Nanobody edits at the surface of an NTF2 fold immunity protein

Target, an NTF2 fold immunity protein from Acanthopleuribacteraceae (possibly one domain of it): MIDVKEAVRIASDHFTAFFEGKRVGEQLLEEVELSEDKKLWQITIGYDWQPGSGTASLGPGQRMFKVLHVDVETGAVLAMRKTTF

Starting nanobody: QVQLQESGGGLVQAGGSLRLSCATSTHTLDRYPMAWFRQAPGKEREFVAVLFWKSGVTDYANSVKNRFTISRDNAKNTVYLQMNSLKPEDTAVYYCAAGRGLSIDWSASSFDNWGQGTQVTVSS

Structure prediction before any mutation:
């Protein structure tokens, strides 16, 4: 079974690979939750999205969130979905 | 602005118990992950425990698993660290921390707000 620290590592690695080479700032672990049936770790990662040249004029309104579903038994990432947090 | 104040430290004999408290400002506990860190003289701050307020999920450093428990009291805006079976190596200043974190490895840099610390001394 995958514990919370391992689930966070798996989710972070998946997120990083997906955004490799993109301008994604301030990656933060926002929430960790076990699903109601206890089969999924639900890992919410917040990040700053900077489309274009990366000007500092884009404030907190460009904050985006993904929730990753990590299988408790296998560690497989079953979904990565946009969410509001 | 987040404000954190630890209390409950003191001198205790090995094998004893102690409960630390972290009083927080209004709305801190429903917005931020909360953690305890500790720092022994000449060492860096070391992660002890974390609590995610919304989910209630917790995690612990291996050195304190099954001996320490992080918890909260919603009515009092307070986070606790119950420390049982204390050992001399638990001697440190204990810090309460709150923040959104900058990394996923639960390092001290993941937390933006810190209390002043409370000393715990465990004698043999």

The starting site spans a target helix bearing V4 and V8 and a strand running from L28 to E33. The binder's CDR2 sits against V4 and the later part of the strand, while CDR3 covers V4, V8, L28 and L29 and pairs R100 with target E30. Numbering is sequential along each chain, not by an antibody scheme. All structures and outcomes here are predicted, and none rests on a binding measurement. Each design is built on and compared with the best so far, called the working design, and edits always name binder residues.

L102M+W106V comes out behind in the prediction. In the starting CDR3, L102 rests on target L28, and W106 on target V4 and L29. The variant has no reliable placement, perhaps because valine covers much less of this nonpolar surface than tryptophan.

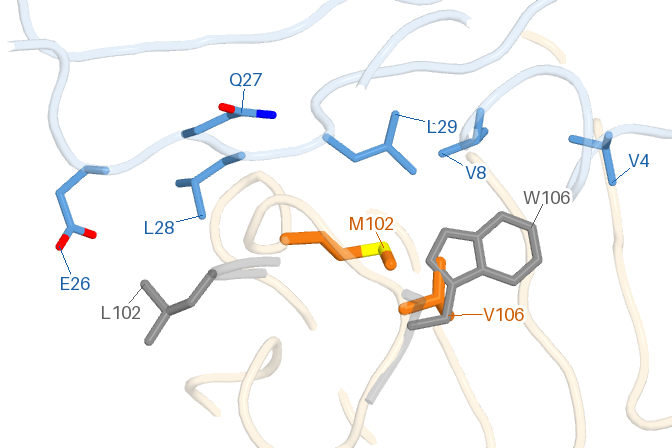
L102M+W106V overlaid on the earlier pose near target V4, V8, L28 and L29, with old side chains gray, new ones orange and target residues blue. Here and below, any dashes link polar atoms that lie close in one sampled model; the text follows the consensus of the predictions, so the two can differ.

S55L+L102D also falls behind in the prediction, and its position is likewise uncertain. Leucine cannot reproduce the side-chain hydrogen bonding of S55, which in CDR2 reaches target E31 and the V32 backbone. Aspartate brings a charge where L102 meets target L28. Either could be costly.

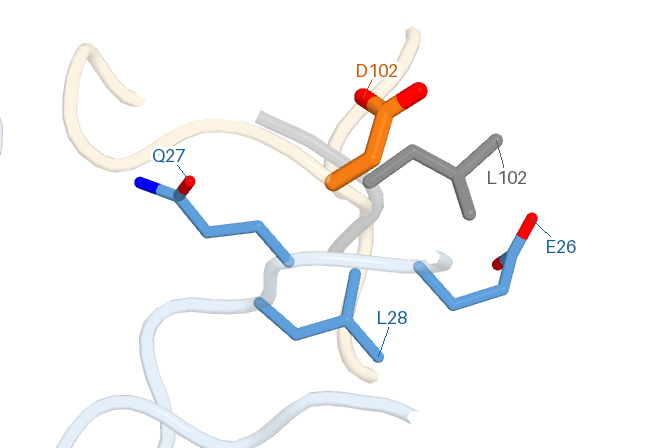
L102D overlaid on the earlier pose beside target E26, Q27 and L28.

I104Y+D105W comes out about level. Y104 gives up the isoleucine's hold on target V8 and L29, but W105 takes over that patch, while binder W106 leaves L29. One hydrophobic contact seems simply to replace another.

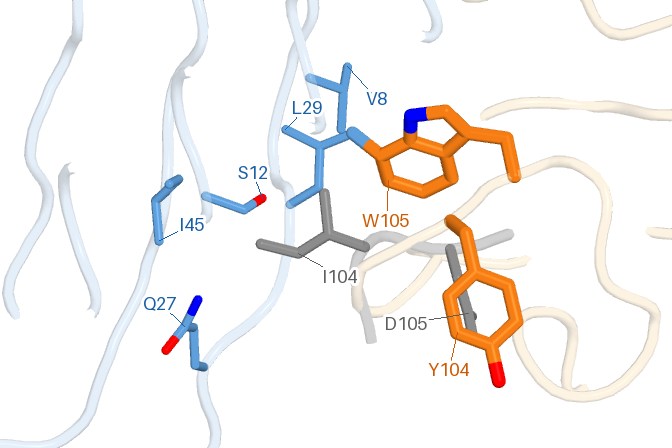
I104Y+D105W with target V8, S12, Q27, L29 and I45.

With S55G+V57I, the prediction is again essentially unchanged. Glycine loses the serine's hydrogen bonds, while the larger I57 keeps target V32 and E33 and adds V4, L34 and W41. Extra packing may offset the polar loss. The starting nanobody remains the working design.

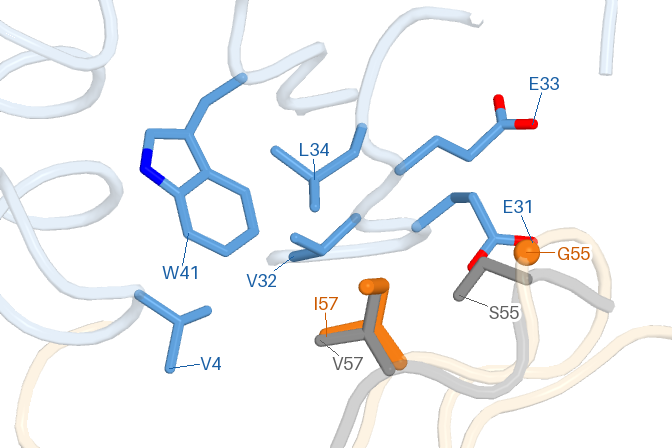
S55G+V57I with target V4, E31, V32, E33, L34 and W41.

P33Y+L102M comes out ahead in the prediction and becomes the working design. In CDR1, Y33 reaches target L29, which proline does not. The flexible M102 extends beyond target L28 to S12, Q27, L29 and I45, and binder R100 gains a backbone hydrogen bond with L29. Fuller coverage between helix and strand is a plausible cause, though the edits share the credit. L102M also appears in the first design, so its partner edit evidently matters.

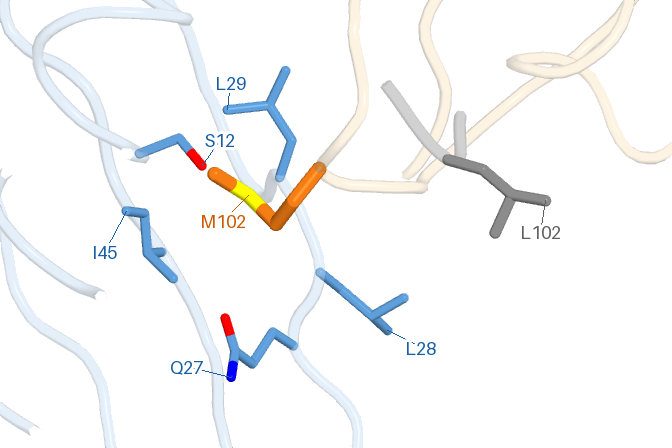
L102M with target S12, Q27, L28, L29 and I45, the old binder overlaid on the new pose.

The prediction puts S55G+D105E behind. G55 retains only a backbone hydrogen bond to target E31, and E105 loses the backbone hydrogen bond that D105 now makes with target K5. This time no enlarged residue 57 is there to make up for the serine.

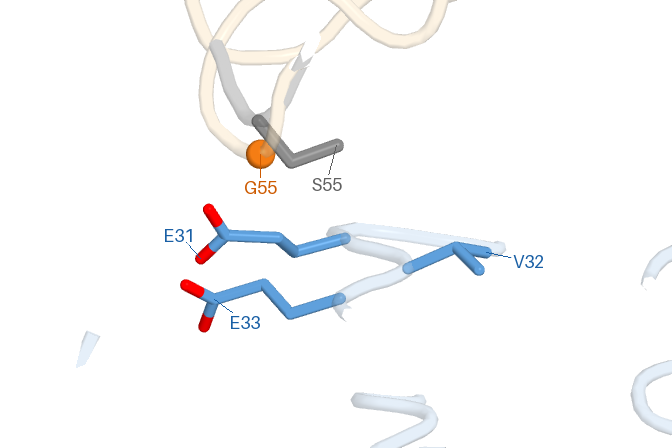
S55G beside target E31, V32 and E33.

R31H+T58K finishes roughly even with the working design and is not kept. Where R31 only grazes target L29, H31 hydrogen-bonds to target E30 and leans on F85. Residue 58 stays marginal to target V4. The new CDR1 contacts bring no evident predicted benefit.

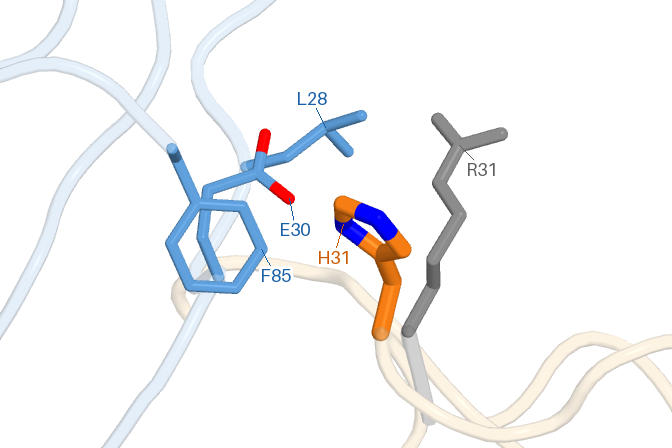
R31H with target L28, E30 and F85.

G101P+M102L lands behind in the prediction. Leucine retreats from the methionine's broad footprint to target L28 alone, and the backbone hydrogen bonds from binder R100 to target L29 and from D105 to target K5 disappear. Proline, like glycine, hardly meets the target, but its rigidity may distort CDR3.

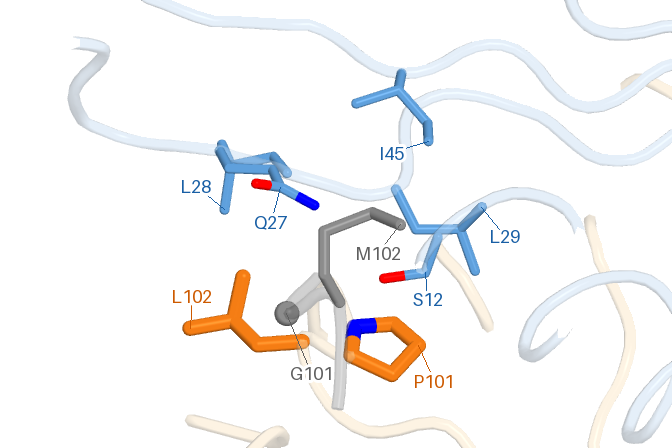
G101P+M102L with target S12, Q27, L28, L29 and I45.

For I104F+W106Y, the prediction shows little change, and neither edit is kept. F104 spreads from target V8 across S12, Q27, L28, L29 and I45, and binder D59 gains a salt bridge with target K5. However, Y106 loses the tryptophan's packing on K5, and R100 loses its backbone bond to the strand. Gains and losses appear to cancel.

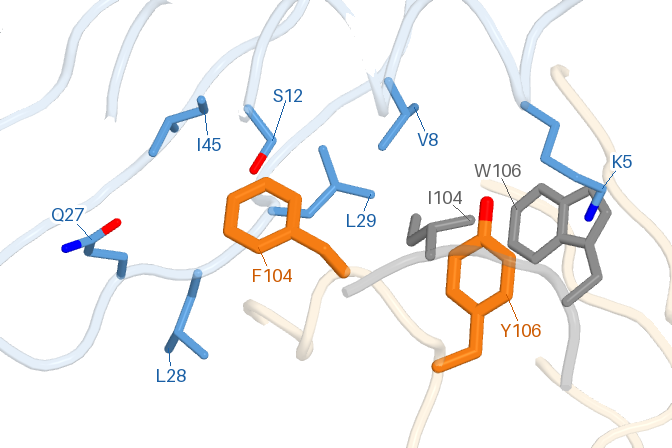
I104F+W106Y with target K5, V8, S12, Q27, L28, L29 and I45.

Y33D+G101D comes out far behind in the prediction, with no dependable binding position. The tyrosine's cover of target L29 is removed, and both carboxylates would lie near that leucine, on a strand that also carries E30 and E31. Burial of charge and repulsion are both plausible penalties.

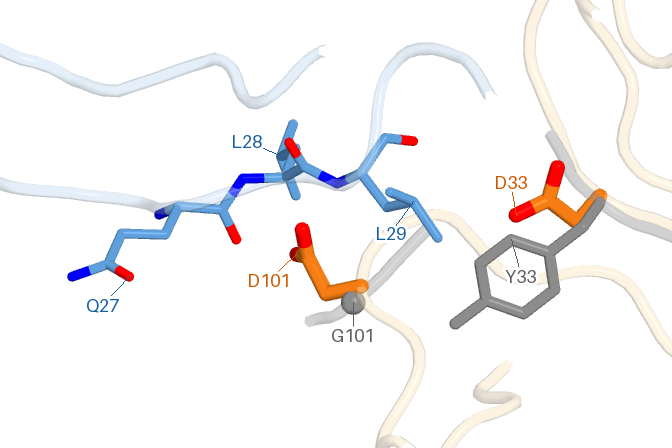
Y33D+G101D overlaid on the earlier pose near target Q27, L28 and L29.

S55A+D59T trails in the prediction. Threonine removes a negative charge close to target D3 and packs against V4 and K5, which looks helpful. Alanine, though, keeps only the contact with target E33 and loses the hydrogen bonds to E31 and V32. That loss may dominate.

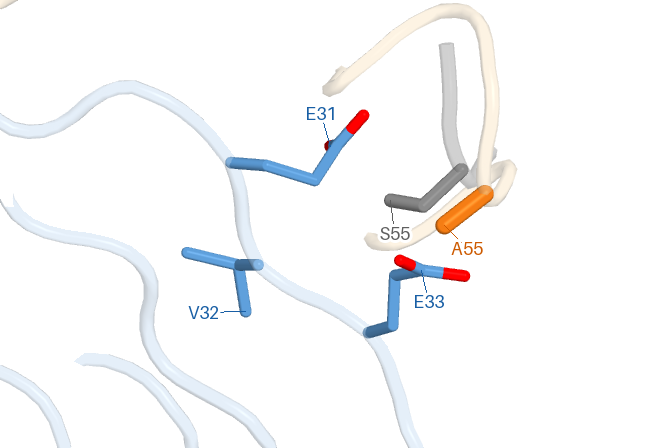
S55A beside target E31, V32 and E33.

D59V+R100H ends about level and is set aside. V59 also removes the charge near target D3 and meets V4 and K5, but H100 loses the arginine's packing on target L28 and its backbone bond to L29. The binder shifts, moving Y33 from target L29 to E30, so the separate effects are hard to read.

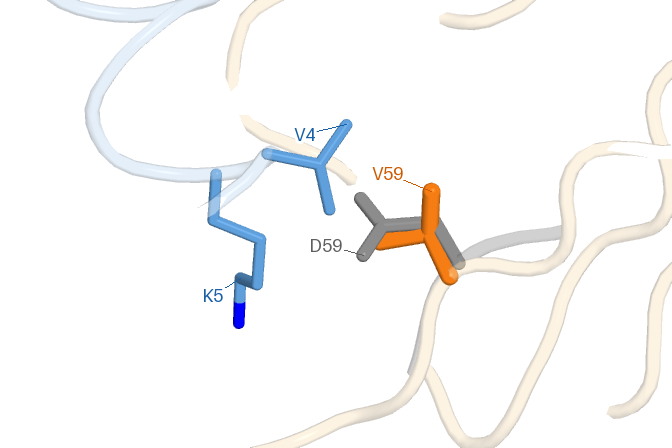
D59V with target V4 and K5, the old binder overlaid on the new pose.

F52M+I104Q drops behind in the prediction. In CDR2, M52 keeps target V32 but loses the phenylalanine's contact with L29. Q104 leaves target V8 for R9 and a hydrogen bond to S12. The new polar contact apparently does not repay the lost hydrophobic packing.

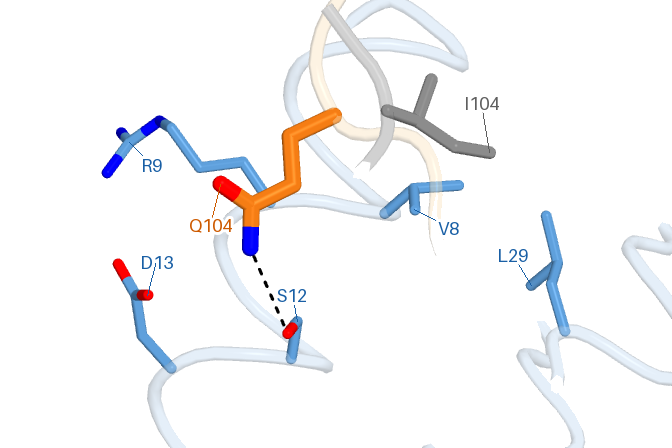
I104Q with target V8, R9, S12, D13 and L29.

K54H+S103R moves ahead in the prediction, and both edits enter the working design. H54 packs against and hydrogen-bonds to target E31, which lysine only brushes. S103 has no consistent contact, whereas the long, positive R103 forms a salt bridge with target D13 and hydrogen bonds to T16 and the S12 backbone. Binder M102 also moves toward the helix, trading target L28 and L29 for F15 and a backbone bond to S12. Either edit could supply the gain.

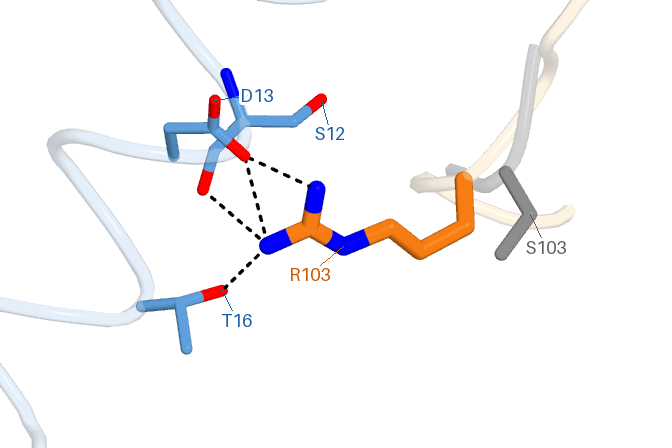
S103R with target S12, D13 and T16.

V57R+G101Y is far behind in the prediction and has no trustworthy placement. V57 sits among target V4, V32, E33 and W41, a mostly nonpolar pocket that probably suits arginine poorly. Tyrosine may also be too bulky for the glycine's position beside target Q27 to L29.

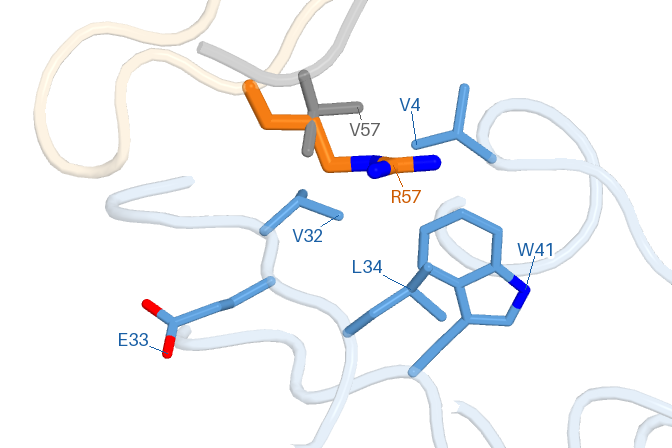
V57R overlaid on the earlier pose near target V4, V32, E33, L34 and W41.

D59S+G101A comes out ahead in the prediction and is carried forward. D59 packs on target V4, whereas the neutral S59 hydrogen-bonds to both target D3 and K5. Alanine, like glycine, only skims Q27 to L29. Binder F47, in the framework, now reaches K5 and F52 reaches V4, although S55 loses its bond to target E31. The contacts point toward S59, but an effect of alanine on loop shape cannot be excluded.

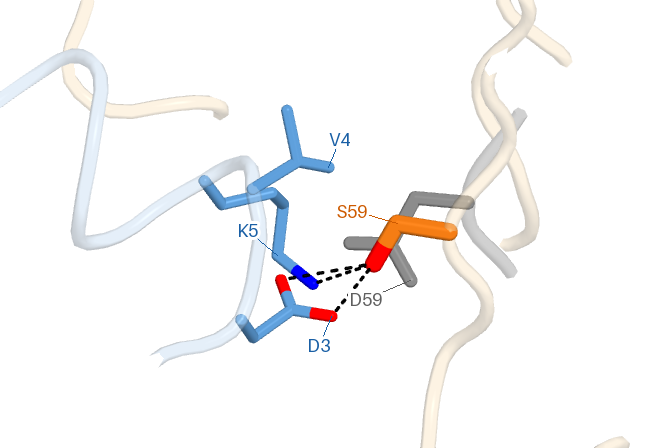
D59S with target D3, V4 and K5.

The best design overall carries P33Y+K54H+D59S+G101A+L102M+S103R. It comes out far ahead of the start in the prediction, with a confidently modelled interface. The R103 contacts seen earlier are not among its consistent ones, so their importance is uncertain.

Final nanobody: QVQLQESGGGLVQAGGSLRLSCATSTHTLDRYYMAWFRQAPGKEREFVAVLFWHSGVTSYANSVKNRFTISRDNAKNTVYLQMNSLKPEDTAVYYCAAGRAMRIDWSASSFDNWGQGTQVTVSS

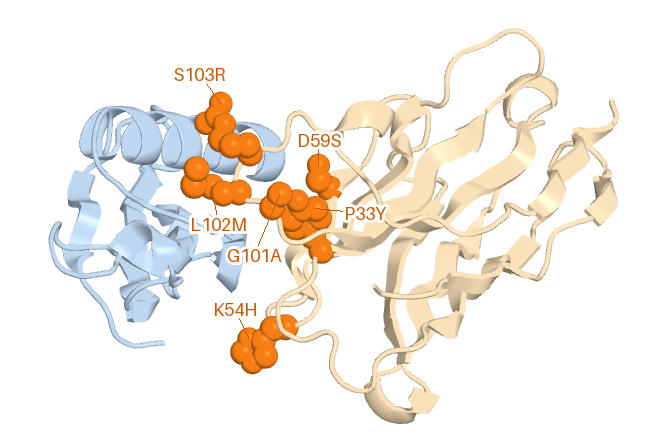
The whole final complex, with the target pale blue, the binder pale orange and side chains that differ from the start as orange spheres.

The predictions favor a binder that covers the nonpolar surface between the target's helix and strand. Aromatic side chains at binder positions 33 and 52 cover target L29, tryptophan at 106 lies on K5 and V8, and a compact hydrophobic residue at 57 fits against V4 and W41. A long, flexible methionine at 102 reaches S12, F15, Q27, L28 and I45. Around this core, the favored residues are polar: arginines at 31 and 100 for target E30, histidine at 54 for E31, serine at 55 for the V32 backbone, and serine at 59 for D3 and K5. Arginine at 103 is a tentative partner for target D13, and position 101 seems best kept small.

Because every design changes residues in pairs, the warnings are also inferences. The predictions disfavor charge at binder positions 33, 57 and 102, bulk, charge or proline at 101, and uncompensated loss of S55 or of the packing by F52, I104 and W106. New contacts tend to bring little predicted gain when they displace existing ones.